# Reading side-chain substitutions in a nanobody against a bacterial monooxygenase

The target, a bacterial antibiotic biosynthesis monooxygenase: MLAVLFEVTVATPHRQRYLDLAALLRPQLDTIPGFISIKRFQSLTDSNRVLSLSWWENEHAISQWRQFEAHRMAQSEGKAQLFDGYRIHICEVVRQHEFQRSTRSEPAS

The starting nanobody: EVQLVESGGGQVETGGSLRLSCQASGSTFSKYVMAWFRQRPGKEREFVATIGPKGGTATYGSSVKGRFTISRDNAKSTVYLQMNSLKPEDTAVYYCYALSLSSPSWGQGTQVTVSS

In silico complex, binder last:
């Protein structure tokens, strides 16, 4: 099982375009054998920084997605106009531990 | 290329429902991620909902989540948007959208007007 850590710096004027592109492409991920899940996180200390965390069975699945994503980015003038910077790590899971509480007072939202 | 024609727009009272349809022709429909966008008066076009080629994953804009449902019927080459609990701020032109590797395709749009 592999994790992809995609950190992007997206200035405020371009943020909605990034989120719209991500939302538009999200259902295509279900067509990639070996895709498990994806979530995005906003940095608490830098409003221009977003982490995209995705989980994959193998590198072949990751490669298929990156090829498709590269085609879409080229068509949208995306990375040259959208990001101020990015960094990607592809990581193997060395160890895993989990806890989930089954019941708690529900948060607002 | 795929051609898209929206229908089902019209006027409805606040709290009402409408179902939009988008008929596709030309290319193989089942290969496309399908989406709905809308353009409210004086605003830029905004994301409403998407659905994967086989109807697996659907995603929604925050302003419509829980109220709108996207679905598709690949045998009929049609994508739907069920809009429930409509509000005046949902008044917009709604566009069907097909995502492809070569270029995206847009429909002509259908007007939805929600009266108070």
């Amino acid at each position: 099982m592999l994790a992809v850590l995609f950190e992007v710096t997206v200035a405020t004027p371009h943020r909605q375009r990034y989120l719209d592109l991500a939302a538009l492409l999200r259902p295509q991920l279900d067509t990639i054998p070996g895709f498990i899940s994806i979530k995005r996180f906003q940095s608490l200390t830098d409003s221009n920084r977003v982490l995209s965390l995705s989980w994959w069975e193998n590198e072949h699945a990751i490669s298929q997605w990156r090829q498709f994503e590269a085609h879409r980015m080229a068509q949208s003038e995306g990375k040259a106009q959208l990001f101020d910077g990015y960094r990607i790590h592809i990581c193997e899971v060395v160890r895993q531990h989990e806890f989930q509480r089954s019941t708690r007072s529900e948060p607002a939202s | 290329e795929v051609q898209l024609v929206e229908s089902g727009g019209g006027q409805v009272e606040t709290g009402g429902s409408l179902r939009l349809s988008c008929q596709a022709s030309g290319s193989t429909f089942s290969k496309y991620v399908m989406a709905w966008f809308r353009q409210r008066p004086g605003k830029e076009r905004e994301f409403v909902a998407t659905i994967g080629p086989k109807g697996g994953t659907a995603t929604y804009g925050s302003s419509v989540k829980g109220r709108f449902t996207i679905s598709r019927d690949n045998a009929k080459s049609t994508v739907y948007l069920q809009m429930n609990s409509l509000k005046p701020e949902d008044t917009a032109v709604y566009y069907c959208y097909a995502l492809s590797l070569s270029s995206p395709s847009w429909g002509q749009g259908t007007q939805v007007t929600v009266s108070s």

The site is mostly helical. One target stretch runs from Asp20 to Ile32 and includes Ala23, Leu24, Arg26, Pro27, Gln28 and Asp30. A second contributes Gln64, Phe68, Arg72 and Gln75.

All structures and binding outcomes here come from computational prediction, not measurement. Nanobody numbering is sequential along the chain. Each design is compared with the parent, meaning the best design so far.

## 1. Positions 99, 102 and 103

In CDR3, we change leucine 99 to glutamate, serine 102 to tyrosine and serine 103 to histidine. Leu99 packs against the target's Arg72, Ser102 makes a backbone hydrogen bond to its Gln75, and Ser103 grazes that glutamine.

The design is a poorer predicted binder, with no reliable placement on the target. A possible salt bridge to Arg72 is evidently not enough, though no single substitution can be blamed.

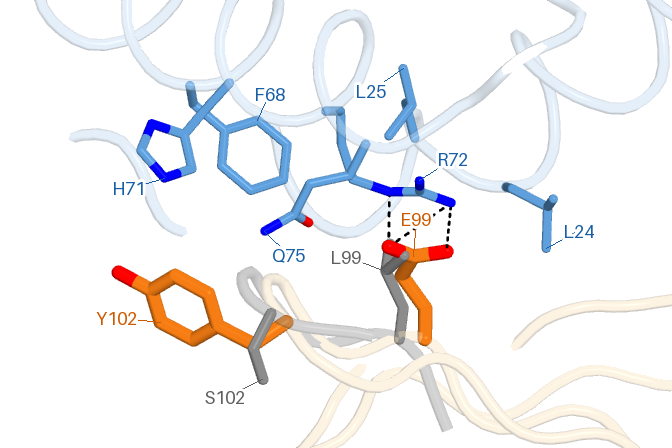
Leucine 99 to glutamate and serine 102 to tyrosine near target Phe68, Arg72 and Gln75, with old side chains gray, new ones orange and target residues blue. Dashes in these pictures mark polar contacts in a single prediction; the text goes by what most predictions agree on, which may be fewer bonds.

## 2. Positions 101 and 102

Next come leucine 101 to valine and serine 102 to glycine. Both old residues hydrogen-bond to target Gln75 through the backbone, and Leu101 also leans on target Phe68.

Predicted binding is essentially unchanged, so the parent stays. Both new residues only brush target His71, while the nanobody's Ser62 gains a hydrogen bond to target Gln16, perhaps offsetting the losses.

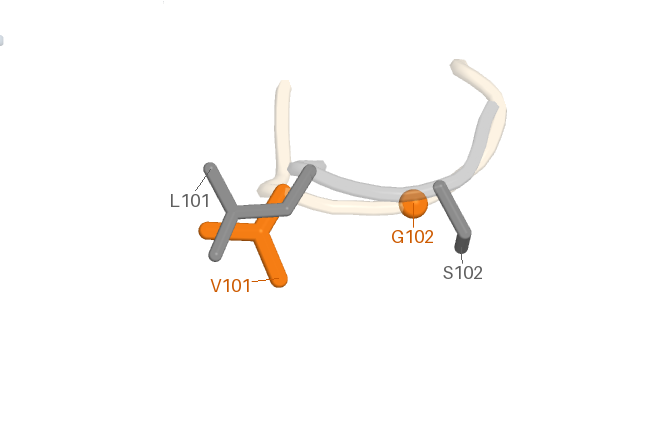
Leucine 101 to valine and serine 102 to glycine.

## 3. Positions 35 and 97

This design takes alanine 35 to glycine and tyrosine 97 to tryptophan. Ala35 in CDR1 grazes the target's Leu24, and Tyr97 in CDR3 packs against it.

The pair is predicted to impair binding, and the pose becomes uncertain. The larger ring may fit poorly, or glycine may loosen the fold.

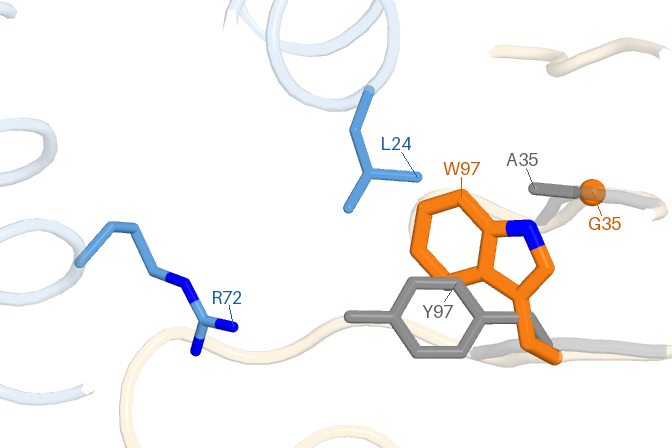
Tyrosine 97 to tryptophan and alanine 35 to glycine, with target Leu24 and Arg72.

## 4. Positions 97 and 100

We change tyrosine 97 to arginine and serine 100 to isoleucine. The tyrosine covers target Leu24, while the serine hardly reaches target Gln75.

This nanobody is predicted to bind more weakly and has no dependable pose. Arginine plausibly suits a nonpolar leucine less than a ring does, but the isoleucine may contribute.

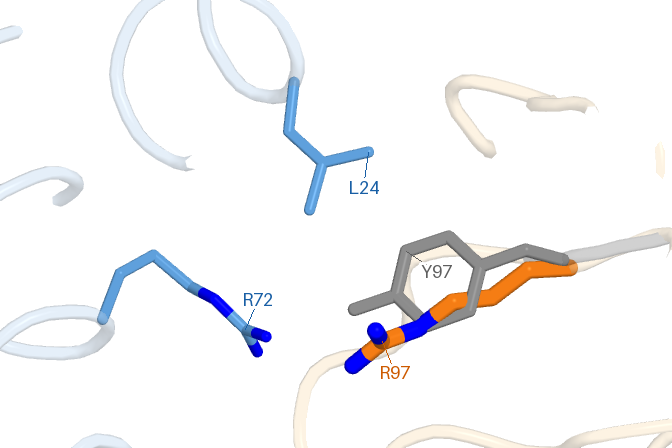
Tyrosine 97 to arginine, with target Leu24 and Arg72.

## 5. Positions 59 and 101

The substitutions are threonine 59 to phenylalanine and leucine 101 to methionine. Thr59 in CDR2 contacts target Arg26; Leu101 has its contacts with target Phe68 and Gln75.

The result is a better predicted binder and becomes the parent. Phe59 spreads across the target's Ala23, Arg26 and Pro27. Met101 gives up the hydrogen bond but spans the target's Gln28 and Phe68. Broader packing probably helps, though the credit cannot be divided.

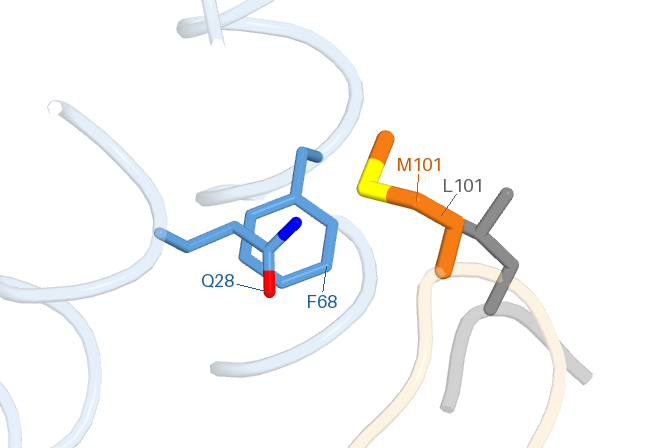
Leucine 101 to methionine, with target Gln28 and Phe68.

## 6. Positions 50 and 59

In CDR2, we take threonine 50 to aspartate and phenylalanine 59 to threonine. Thr50 sits against target Leu24 and Pro27, and Phe59 against target Ala23, Arg26 and Pro27.

Binding is predicted to be far weaker, with no trustworthy pose. Since the starting nanobody accommodates Thr59, aspartate is the likelier problem: burying a charge against nonpolar side chains is costly.

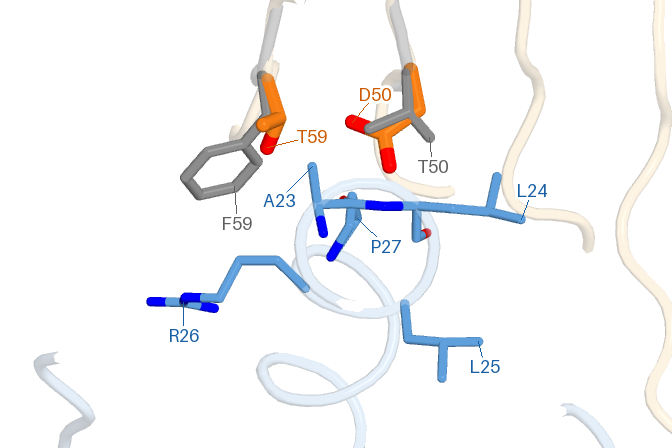
Phenylalanine 59 to threonine and threonine 50 to aspartate, with target Ala23, Leu24, Arg26 and Pro27.

## 7. Position 59

The only substitution is phenylalanine 59 to isoleucine, replacing the ring that lies over target Ala23, Arg26 and Pro27.

It is predicted to impair binding severely, leaving no convincing complex. Hydrophobicity alone seems insufficient here. The contacts do not explain the size of the loss, given that threonine, also branched, fits in the starting design.

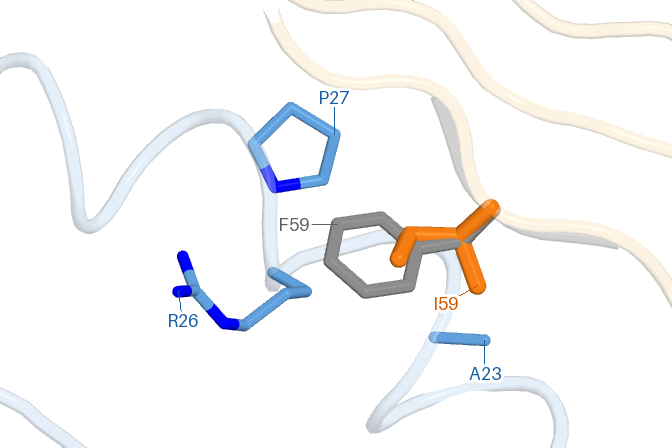
Phenylalanine 59 to isoleucine, with target Ala23, Arg26 and Pro27.

## 8. Positions 52, 59 and 100

We combine glycine 52 to tyrosine, phenylalanine 59 to proline and serine 100 to arginine. Gly52 in CDR2 skims target Pro27, Phe59 covers its usual patch, and Ser100 skims target Phe68 and Arg72.

This is a much poorer predicted binder, without a settled pose. Proline could distort the strand, tyrosine could crowd the helix, or the new arginine could repel the target's Arg72.

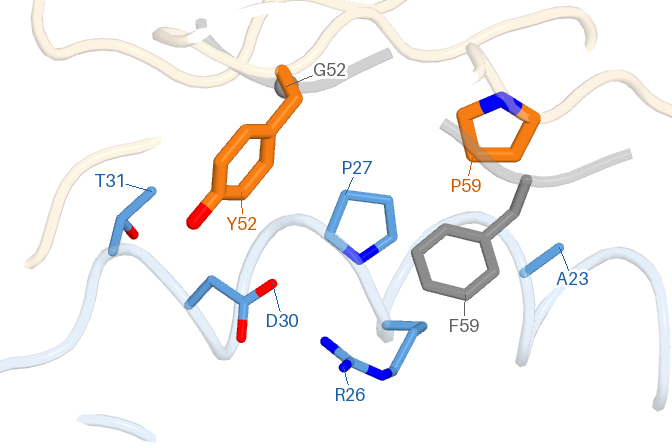
Phenylalanine 59 to proline and glycine 52 to tyrosine, with target Ala23, Arg26, Pro27 and Asp30.

## 9. Positions 100, 102 and 103

Here we change serine 100 to glycine, serine 102 to glycine and serine 103 to valine. All three lightly touch target Arg72, and Ser100 also grazes target Phe68.

The design is predicted to bind more weakly, and its placement is unclear. Such faint contacts hardly explain that; the glycines may make CDR3 too flexible.

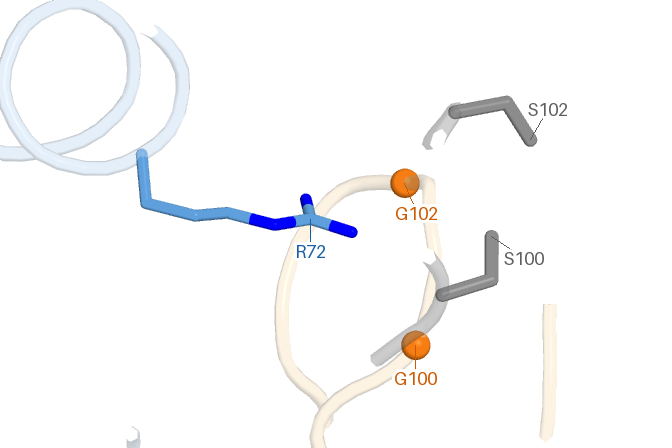
Serine 100 to glycine and serine 102 to glycine, with target Arg72.

## 10. Positions 33 and 99

We enlarge two side chains, taking valine 33 to leucine and leucine 99 to phenylalanine. Val33 in CDR1 packs against target Pro27 and Gln28, and Leu99 against target Phe68 and Arg72.

Predicted binding drops sharply, and no reliable pose emerges. Both positions are already in close contact, so either may lack room for more bulk.

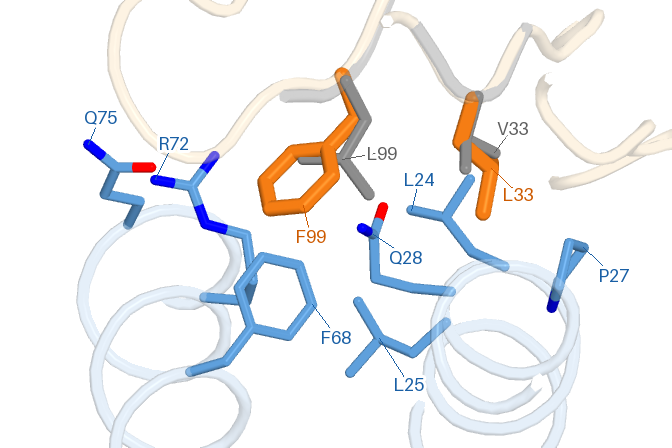
Leucine 99 to phenylalanine and valine 33 to leucine, with target Pro27, Gln28, Phe68 and Arg72.

## 11. Position 104

This design changes proline 104 to glutamate in CDR3. The proline only grazes the target's Arg72 and Gln75.

The substitution is predicted to improve binding and is carried forward. Glu104 forms a salt bridge with target Arg72. Unlike the glutamate tried at 99, it adds a complementary charge without displacing a packing residue, which probably explains the gain.

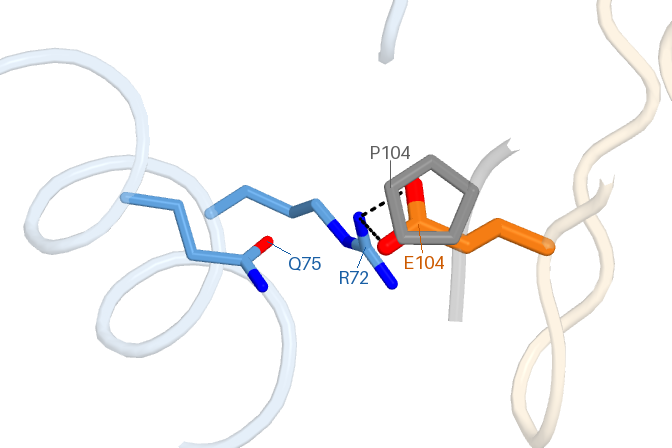
Proline 104 to glutamate, with target Arg72 and Gln75.

## 12. Position 56

We change glycine 56 to asparagine, at a CDR2 position with no consistent target contact.

Predicted binding is about the same, and the parent is kept. Asparagine finds no lasting partner either.

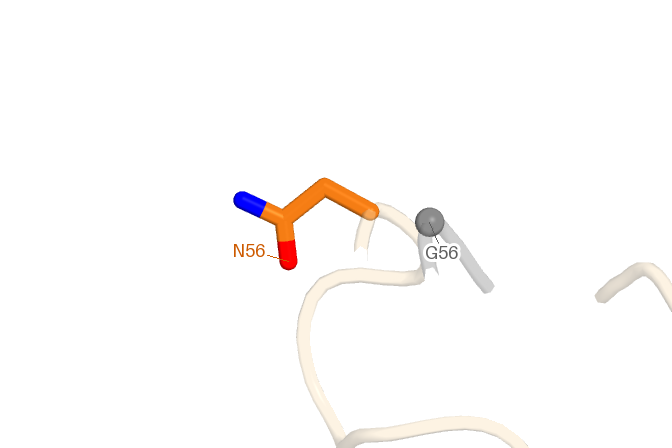
Glycine 56 to asparagine.

## 13. Positions 52 and 100

Next are glycine 52 to tyrosine and serine 100 to glutamine. Gly52 brushes target Pro27, and Ser100 brushes target Gln28 and Phe68.

The design is a poorer predicted binder. Tyr52 packs on target Pro27 and hydrogen-bonds to the backbone of target Ala23, while Gln100 stays peripheral. The nanobody's Met101 and Glu104 also gain contacts, but its Val33 loses target Gln28 and its framework Phe47 loses target Ala23 and Leu24. The new interactions seem to come at the expense of existing packing.

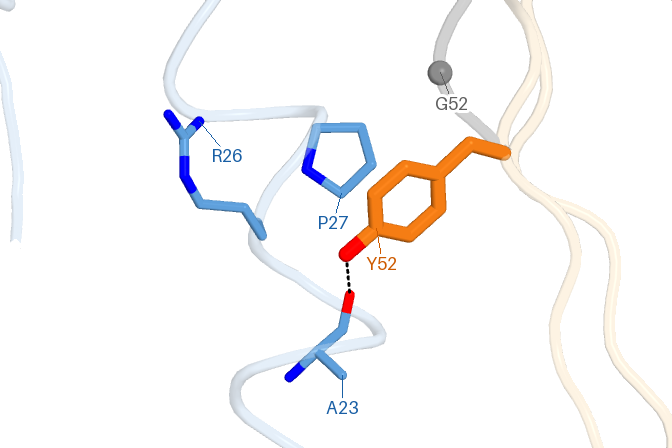
Glycine 52 to tyrosine, with target Ala23, Arg26 and Pro27.

## 14. Positions 33, 50 and 57

We take valine 33 to threonine, threonine 50 to valine and threonine 57 to arginine. Val33 contacts target Pro27 and Gln28, and Thr50 contacts target Leu24 and Pro27. Thr57 in CDR2 has no stable partner in this parent.

This design is predicted to bind more tightly and becomes the parent. Thr33 keeps Pro27 and hydrogen-bonds to Gln28, while Val50 gives Leu24 and Pro27 a wholly nonpolar neighbor. Arg57 forms a salt bridge with target Asp30 and packs against target Arg26 despite their like charges. Each may help, but none is tested alone.

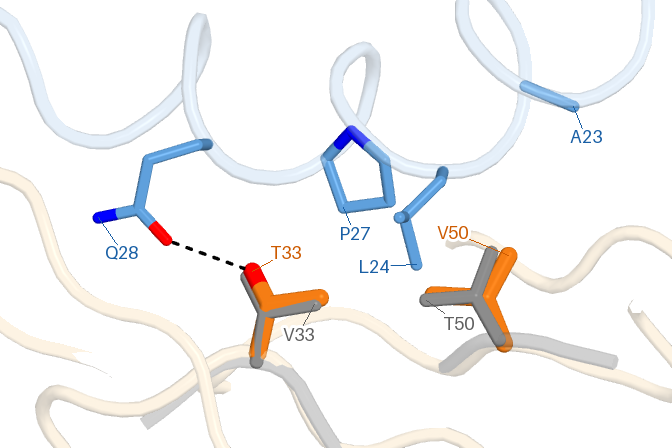
Valine 33 to threonine and threonine 50 to valine, with target Leu24, Pro27 and Gln28.

## 15. Position 59

We now try phenylalanine 59 to threonine by itself. The ring still covers target Ala23, Arg26 and Pro27.

Predicted binding holds level, so Phe59 stays. Threonine keeps only the Ala23 contact. The ring is dispensable in this parent, possibly because the nanobody's Arg57 also packs against Arg26.

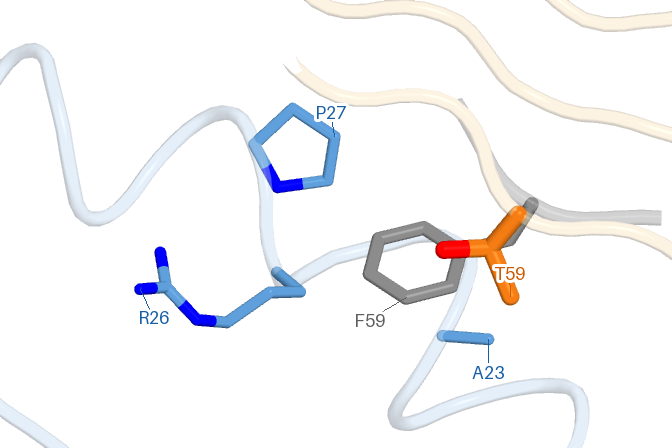
Phenylalanine 59 to threonine, with target Ala23, Arg26 and Pro27.

## 16. Position 31

The substitution is lysine 31 to isoleucine in CDR1, where lysine just reaches target Gln28.

There is no appreciable change in predicted binding, and the parent stands. Isoleucine is equally marginal, suggesting this position contributes little.

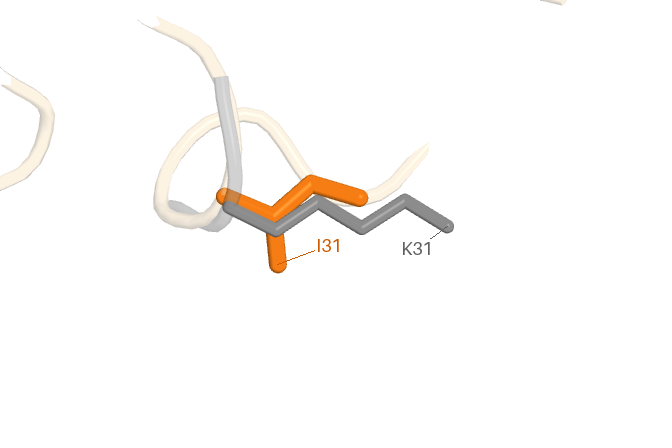
Lysine 31 to isoleucine.

## What this target wants from a binder

The best overall is design 14: EVQLVESGGGQVETGGSLRLSCQASGSTFSKYTMAWFRQRPGKEREFVAVIGPKGGRAFYGSSVKGRFTISRDNAKSTVYLQMNSLKPEDTAVYYCYALSMSSESWGQGTQVTVSS

It carries Thr33, Val50, Arg57, Phe59, Met101 and Glu104. It is a far better predicted binder than the start, although its modelled interface is only moderately certain.

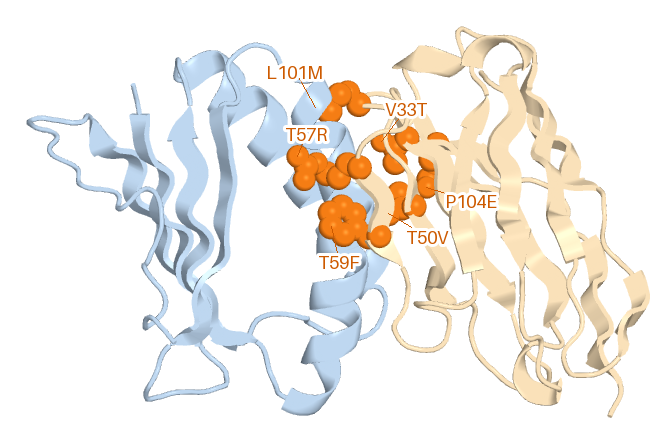
The final complex, with the target pale blue, the nanobody pale orange and side chains that differ from the start as orange spheres.

The predictions favor a close-fitting, largely nonpolar center. The nanobody's Phe37, Val50 and Tyr97 cover target Leu24, its Phe47 meets target Asp20 and Ala23, and its Pro53 meets target Thr31. A compact Thr33 serves target Pro27 and Gln28. Leu99 and the flexible Met101 share target Phe68, with the methionine also reaching target Gln28, Ile32 and Gln64. Position 59 takes phenylalanine or, in the final background, threonine.

Around that center, the predictions favor complementary charges. Glu104 opposite target Arg72 is the only gain isolated to one substitution, and Arg57 opposite target Asp30 belongs to a favorable trio.

They disfavor isoleucine at 59. With less certainty, because these changes come in combinations, they also disfavor charges at 50, 97 or 99, extra bulk at 33, 52, 97 or 99, proline at 59, and multiple new glycines in CDR3.